# Side-chain changes in a minibinder against UDP-N-acetyl-D-mannosamine dehydrogenase

An arginine paired with two binder glutamates marked the modelled site on bacterial UDP-N-acetyl-D-mannosamine dehydrogenase. The binder was a 73-residue minibinder. All structures and binding outcomes described here were computed, not measured.

Target sequence: MSFATISVIGLGYIGLPTAAAFASRQKQVIGVDINQHAVDTINRGEIHIVEPDLASVVKTAVEGGFLRASTTPVEADAWLIAVPTPFKGDHEPDMTYVESAARSIAPVLKKGALVILESTSPVGSTEKMAEWLAEMRPDLTFPQQVGEQADVNIAYCPETRVTRTGNGRAD

Starting binder: SLAARSEEIAEVASNLRRARALARRLLAEAGFKNPSDEEEDDVTARLHMGMEAGAGYEELVRQGRALAEKLKQ

A model of the two together, with the target as the first chain:
Amino acid sequence: MSFATISVIGLGYIGLPTAAAFASRQKQVIGVDINQHAVDTINRGEIHIVEPDLASVVKTAVEGGFLRASTTPVEADAWLIAVPTPFKGDHEPDMTYVESAARSIAPVLKKGALVILESTSPVGSTEKMAEWLAEMRPDLTFPQQVGEQADVNIAYCPETRVTRTGNGRAD
Amino acid sequence: SLAARSEEIAEVASNLRRARALARRLLAEAGFKNPSDEEEDDVTARLHMGMEAGAGYEELVRQGRALAEKLKQ
């Protein structure tokens, strides 16, 4: 099978339903959030956000053994970055959550991993993510160094083109 | 290959992107000029769950419109 273990970073209104979607497809899903209360709640098969239809899906996934949560990243085959990217209409995007996610997953990245940024990530996020990861993992190659033959691949969701022109658009 | 290995991930990611695009459109149609991040995420999540459950386009639009109207008050 392809990617068996998937980690979703950020378990808010976008991340948690997405983690549940992967789990419903019988992937082993590790949700990661710095909020210990959210992690504990999910691990009980409950939800910390207000969405009644989601509660039953999460409960089924956790009780079925396909979904669990942690405050710390663990090794996984693929990663979905769903952390907040607050976007003020008149201000630059706040990249601190994406940077924190990169720094947190870097120690547990392995060759062959796929890192996917959620589609609302700011322009240039894939390039920034790759740069932060390369700084922390000089033993791995990333797309800005060797293109698609990199040890770790980074893409926008649902990006169909490889970052080869440096366009950096998040649309 | 990476593409073959990523097919299921790509499908979920594609549904999420399409859900967000549709959410933005339905909120605009309902009269939101600058929906909050929370409002947009709420409609997006609803539509994404519907897509993953196999709902057709007309059902998604109906659910999204209803939620957008509820969010207006």

The binder's opening loop and first helix covered a hydrophobic surface including target Phe3, Ile6 and Phe22, while its second helix crossed target Ile14 and Pro17. Salt bridges reached target Arg25, Lys27, Glu51 and Glu118. Each candidate was compared with the parent sequence, the best design at that point. Residues belong to the binder unless marked as the target's.

## Ile9 to Leu and His48 to Gln

With Leu9 and Gln48, the binder was predicted to perform like the parent sequence, which was retained. In the first helix, Leu9 kept target Phe3 and Phe22 and exchanged target Ile6 for Ile116. In the second, Gln48 replaced packing on target Thr18 with a hydrogen bond and met target Pro17, suggesting a roughly even trade overall.

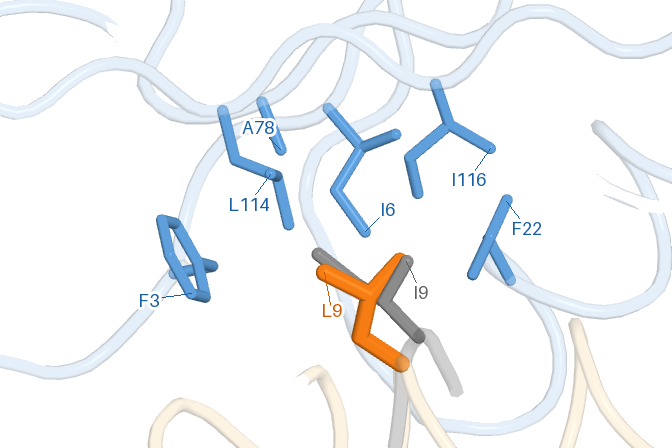
Ile9 to Leu is shown near target Phe3, Phe22 and Ile116, with the old side chain gray, the new orange and target residues blue. Dashes in these pictures mark polar contacts in a single prediction; the text counts only contacts that most of the models share.

## Asp37 to Glu and Asp42 to Arg

This second-helix candidate showed a large gain in predicted affinity and became the parent sequence. Asp37 had only grazed target Pro86; the longer Glu37 reached target Pro84 and hydrogen-bonded to the backbone of target Thr85. Asp42 had sat near the like-charged target Glu51, whereas Arg42 lay against target Tyr13, as Glu38 now did. Added reach and relief of repulsion may both have contributed.

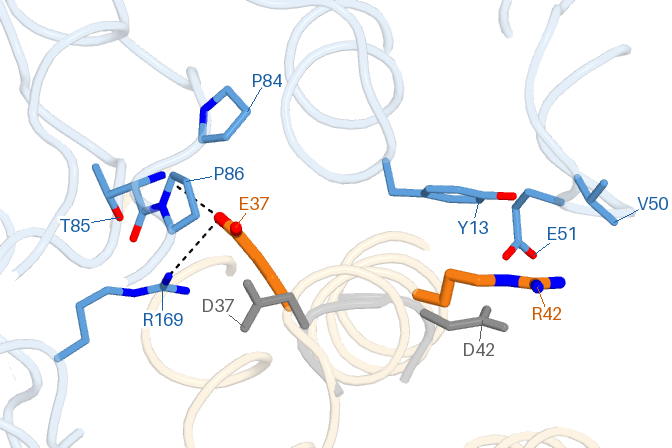
Asp37 to Glu and Asp42 to Arg are shown with target Tyr13, Glu51, Pro84 and Thr85.

## Arg24 to Leu and Glu40 to Ile

These changes made the binder less potent in prediction. Leu24 removed a positive charge near target Arg169, and position 40 lacked a steady contact in either form. However, Glu37 lost its hold on target Pro84 and Thr85, which may have outweighed any electrostatic relief.

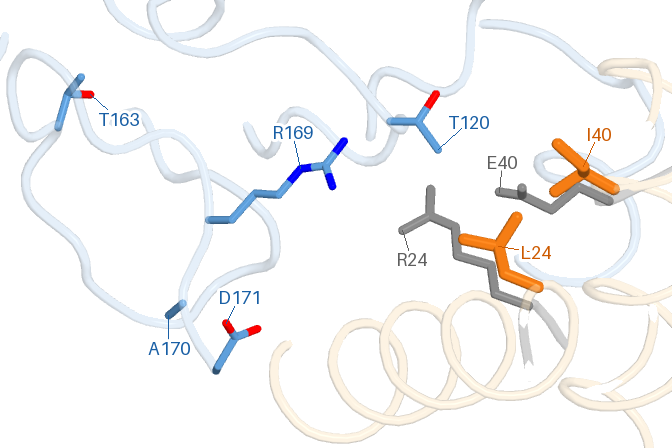
Arg24 to Leu and Glu40 to Ile are shown with target Thr120 and Arg169.

## Leu2 to Trp and Ala45 to Trp

With both tryptophans in place, the binder was expected to bind far worse. Loop position 2 moved from target Phe3 and Asn153 to target Leu114 and Ala155. Ala45 had scarcely met the target, while Trp45 pressed against target Tyr13, Pro17, Glu51 and Leu54. Arg46 and Met49 lost packing on target Glu51, so the added bulk may have displaced its neighbours.

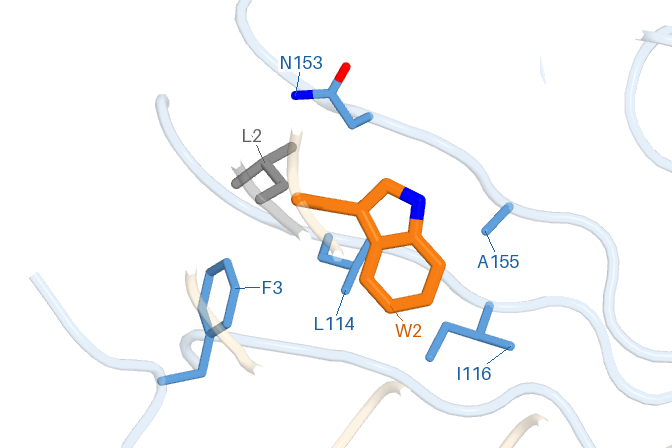
Leu2 to Trp is shown with target Phe3, Leu114, Asn153 and Ala155.

## Arg5 to Ile, Leu16 to Lys and Asp41 to Pro

This form was modelled to grip the target far less tightly. Ile5 reached target Ala4 and Ile6, Lys16 formed a salt bridge with target Glu118, and position 41 moved from target Ile14 to Tyr13. Yet the binder shifted, and Ile9 lost target Phe3 and Ile6. Proline, lacking a backbone hydrogen-bond donor, may have disturbed the second helix.

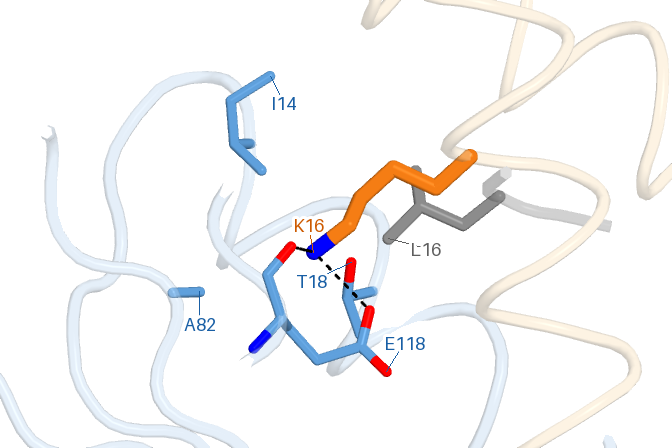
Leu16 to Lys is shown with target Ile14 and Glu118.

## Arg5 to Ala, Arg20 to Leu and Glu37 to Asp

The candidate was predicted to underperform the parent sequence. Position 5 remained marginal, and Leu20 touched target Thr120 as arginine had. The shorter Asp37 gave up target Pro84 and the hydrogen bond to target Thr85, and the binder shifted, consistent with a need for reach at position 37.

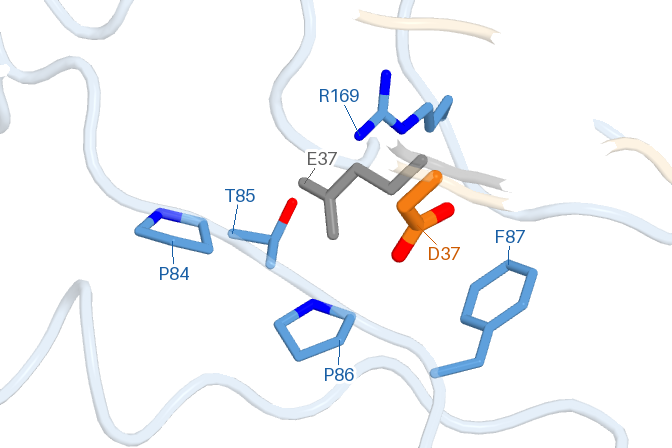
Glu37 to Asp is shown with target Pro84, Thr85 and Pro86.

## Arg20 to Ser and Glu38 to Val

This pair brought a large loss in computed affinity, and the binder could not be placed reliably. Arg20 had rested on target Thr120 and Glu38 on target Tyr13. The shorter replacements may have failed to span those distances.

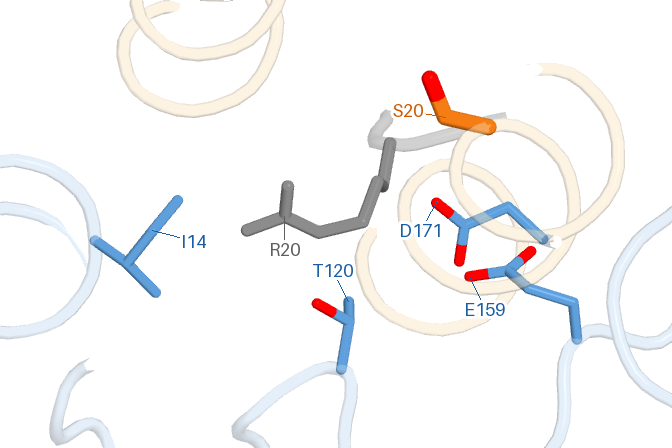
Arg20 to Ser is overlaid on the parent's pose near target Ile14 and Thr120.

## Leu2 to Ile, Val12 to Asp and Arg42 to Trp

Together these changes left predicted binding far weaker, with no dependable bound structure. Leu2 had contacted target Phe3 and Asn153, Val12 target Phe22 and Arg25, and Arg42 target Tyr13. Burying a carboxylate against target Phe22 could be costly, although the other changes may have shared responsibility.

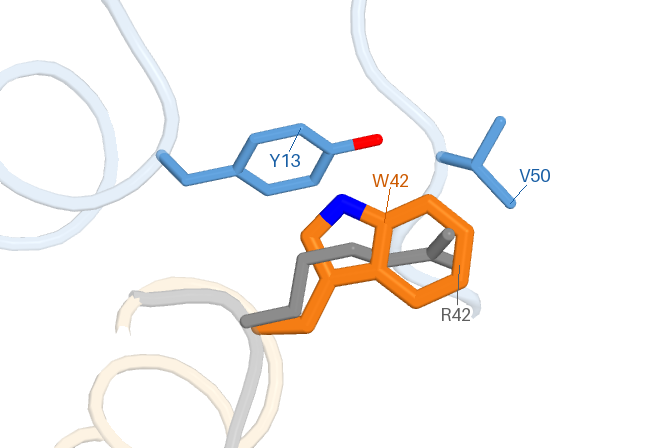
Arg42 to Trp is overlaid on the parent's pose near target Tyr13 and Val50.

## Ala45 to Gly and Glu52 to Asp

With Gly45 and Asp52 in place, much poorer binding was expected, and the binder's position was uncertain. Ala45 had skimmed target Tyr13, Ile14 and Pro17, while Glu52 had touched target Ala21 and paired with target Arg25. Glycine may have loosened the helix, and aspartate may have fallen short of the salt bridge.

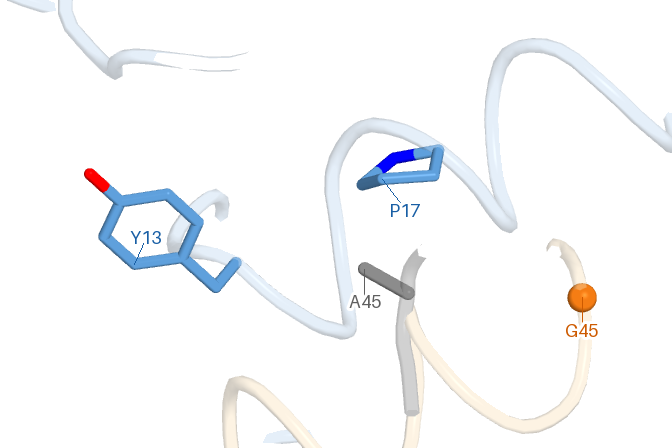
Ala45 to Gly is overlaid on the parent's pose near target Tyr13 and Pro17.

## Ile9 to Gln, Asn15 to Ile and Glu38 to Ile

This form had a far looser predicted grip. Polar Gln9 hydrogen-bonded to the backbone of target Gly112 but left target Ile6, Phe22 and Ile116. Ile15 picked up target Phe22, while Ile38 lost target Tyr13. The binder shifted and Glu11 lost its salt bridge to target Arg25; the new contacts apparently did not compensate.

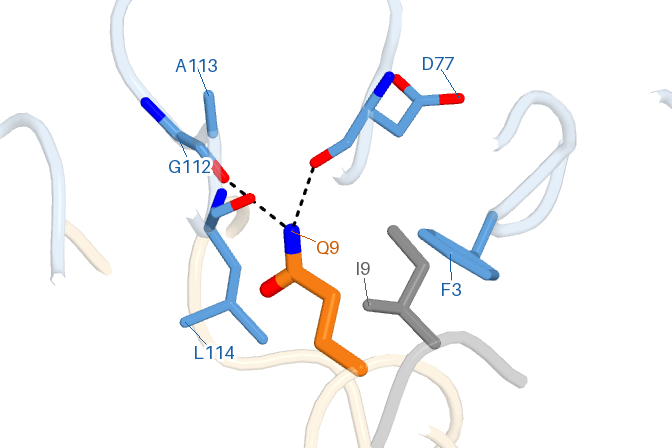
Ile9 to Gln is shown near target Phe3, Gly112 and Leu114, with the parent overlaid on the new pose.

## Glu8 to Asp and Arg42 to Met

The binder was computed to perform like the parent sequence, and neither change was kept. Asp8 preserved the salt bridge to target Lys27 and added one to target Arg25. Met42 covered target Tyr13 as arginine had, suggesting that position 42 did not require a positive charge.

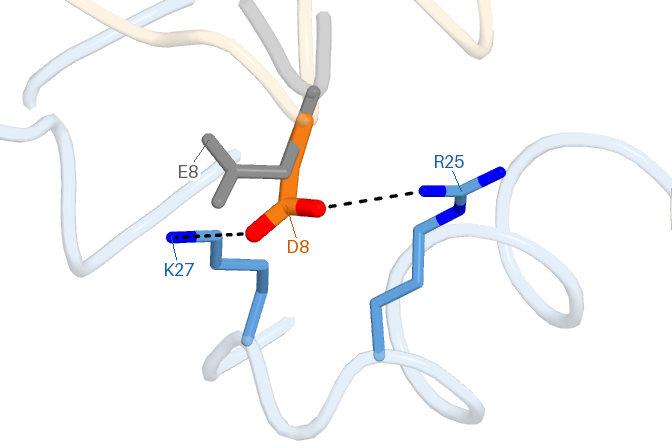
Glu8 to Asp is shown with target Arg25 and Lys27.

## Val12 to Ile, Leu16 to Thr and Arg42 to Lys

This candidate showed a loss in predicted affinity. Ile12 and Lys42 kept their predecessors' partners, but the smaller Thr16 held target Ile14 without reaching target Glu118. The binder shifted, parting Glu38 from target Tyr13 and breaking the salt bridge from Glu11 to target Arg25, which may explain the decline.

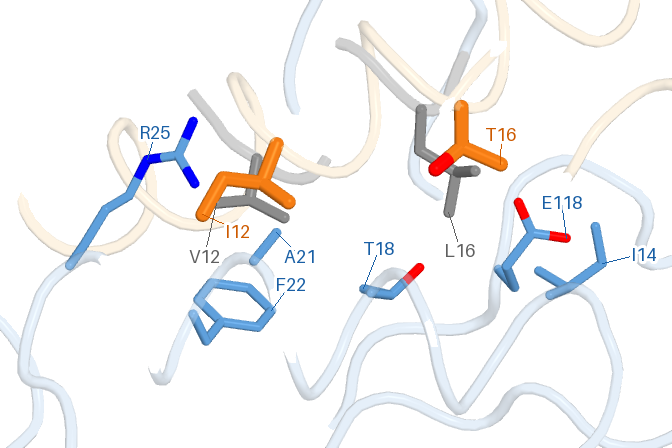
Val12 to Ile and Leu16 to Thr are shown with target Ile14, Phe22, Arg25 and Glu118.

## Leu16 to Ile and Arg42 to Lys

These changes rendered the modelled binder less potent. Ile16 kept target Glu118 but traded target Ile14 for Thr18. Lys42 stayed on target Tyr13, while Glu38 again lost that ring. Either branching near the backbone at position 16 or lysine at 42 could have been responsible.

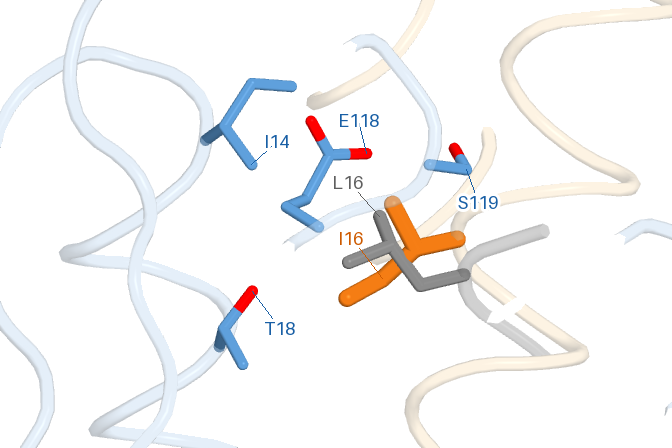
Leu16 to Ile is shown with target Ile14, Thr18 and Glu118.

## Val12 to Ile and Ala45 to Ser

With Ile12 and Ser45 in place, the binder was expected to bind worse. Ile12 added target Ala21, and Ser45 gained a hydrogen bond to the backbone of target Tyr13. Packing was lost between Glu8 and target Lys27, and between Met49 and target Asp53, so even modest extra bulk may have disturbed the fit.

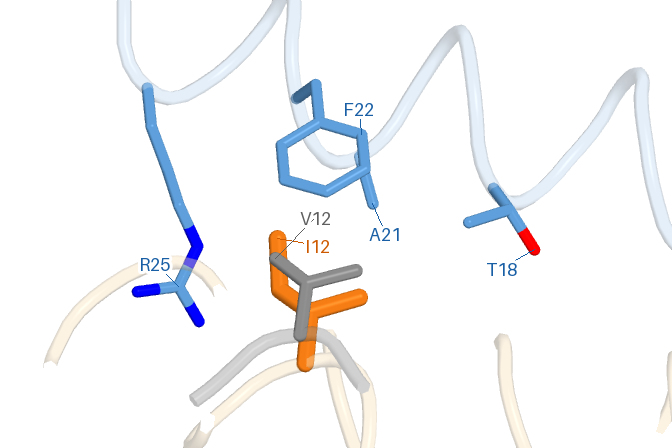
Val12 to Ile is shown with target Ala21, Phe22 and Arg25.

## Glu8 to Asp and Ala13 to Val

This form was predicted to grip more tightly and became the parent sequence. Asp8 maintained the salt bridge to target Lys27. Ala13 had lacked a steady partner, whereas Val13 reached the target's strand residues Ile116 and Cys157. That hydrophobic packing was a plausible source of the gain, although valine was not tested alone.

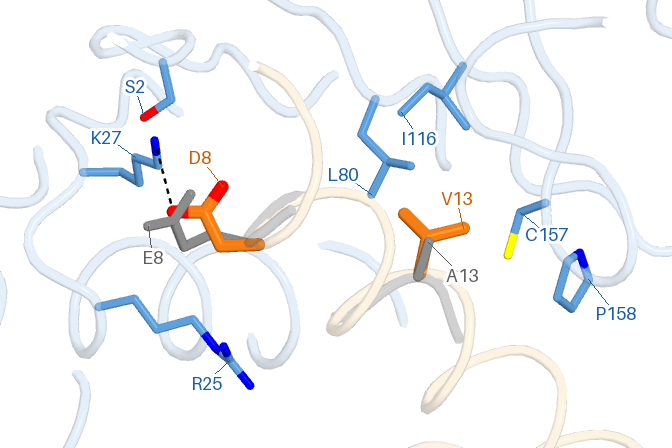
Glu8 to Asp and Ala13 to Val are shown with target Lys27, Ile116 and Cys157.

## Arg24 to Gly, Glu38 to Phe and Met49 to Lys

The candidate fell far below the parent sequence in predicted binding and yielded no reliable pose. Arg24 had brushed target Thr120, Glu38 had met target Tyr13, and Met49 had lain against target Pro17, Glu51, Asp53 and Leu54. Glycine may have weakened the first helix, and lysine may have suited that partly hydrophobic patch poorly despite its acids.

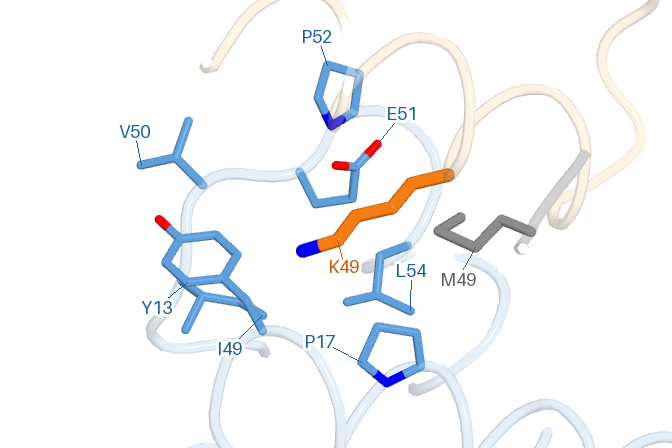
Met49 to Lys is overlaid on the parent's pose near target Pro17, Glu51 and Leu54.

## Arg5 to Tyr, Asp41 to Asn and Met49 to Val

This candidate showed a gain in computed affinity, and its changes were kept. Arg5 had touched target Phe3; Tyr5 also covered target Leu114 and Asn153, while Leu2 moved onto target Ile116. Asn41 stayed against target Ile14 without a charge, and Val49 kept target Pro17, Asp53 and Leu54 but released target Glu51. Broader aromatic packing may have helped, though the contributions were not separated.

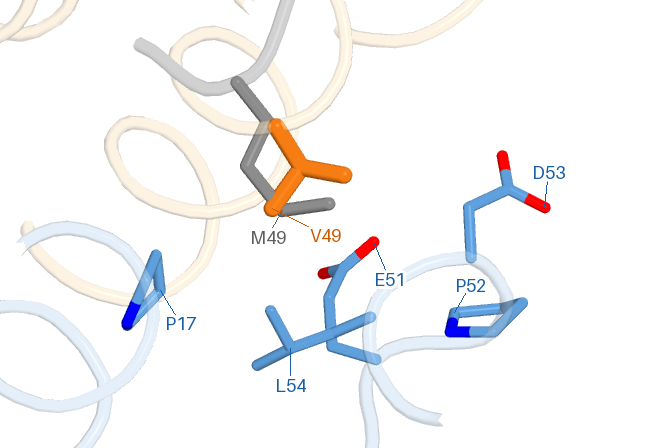
Met49 to Val is shown with target Pro17, Glu51, Asp53 and Leu54.

## The resulting design and what the predictions favored

The best design combined Arg5 to Tyr, Glu8 to Asp, Ala13 to Val, Asp37 to Glu, Asp41 to Asn, Asp42 to Arg and Met49 to Val. It was predicted to bind far better than the start, with a confidently modelled interface.

Final binder: SLAAYSEDIAEVVSNLRRARALARRLLAEAGFKNPSEEEENRVTARLHVGMEAGAGYEELVRQGRALAEKLKQ

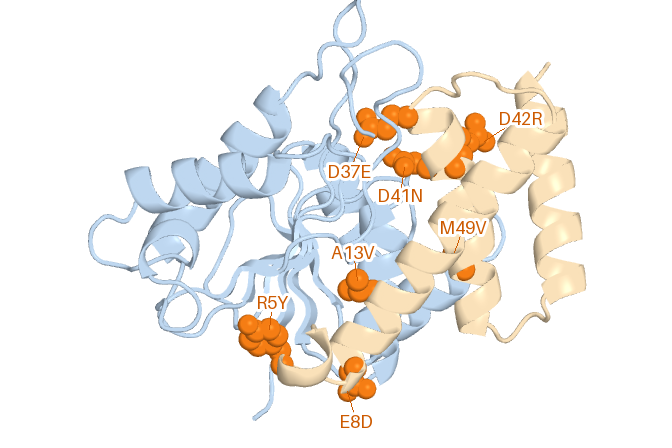
The final complex is shown with the target pale blue, the binder pale orange and side chains differing from the start as orange spheres.

Across the surface around target Phe3, Phe22, Leu114 and Ile116, the predictions favored hydrophobic or aromatic side chains: Leu2, Tyr5, isoleucine or leucine at 9, and Val12. Val13 accompanied a gain, although its contacts did not persist in the final model. Acids at 8, 11 and 52 complemented target Arg25 and Lys27, while Arg17 and Arg46 paired with target Glu118 and Glu51, respectively.

Along the second helix, the predictions favored glutamate's reach from position 37 to target Thr85, a long, non-acidic residue such as arginine or methionine at 42 against target Tyr13, and a nonpolar residue at 49. Because changes came in groups, the cautions were inferences. The predictions favored keeping Leu16, Glu38 and the small Ala45, and avoiding polar residues at 9 and 12, lysine at 42 or 49, and new glycine or proline within the helices.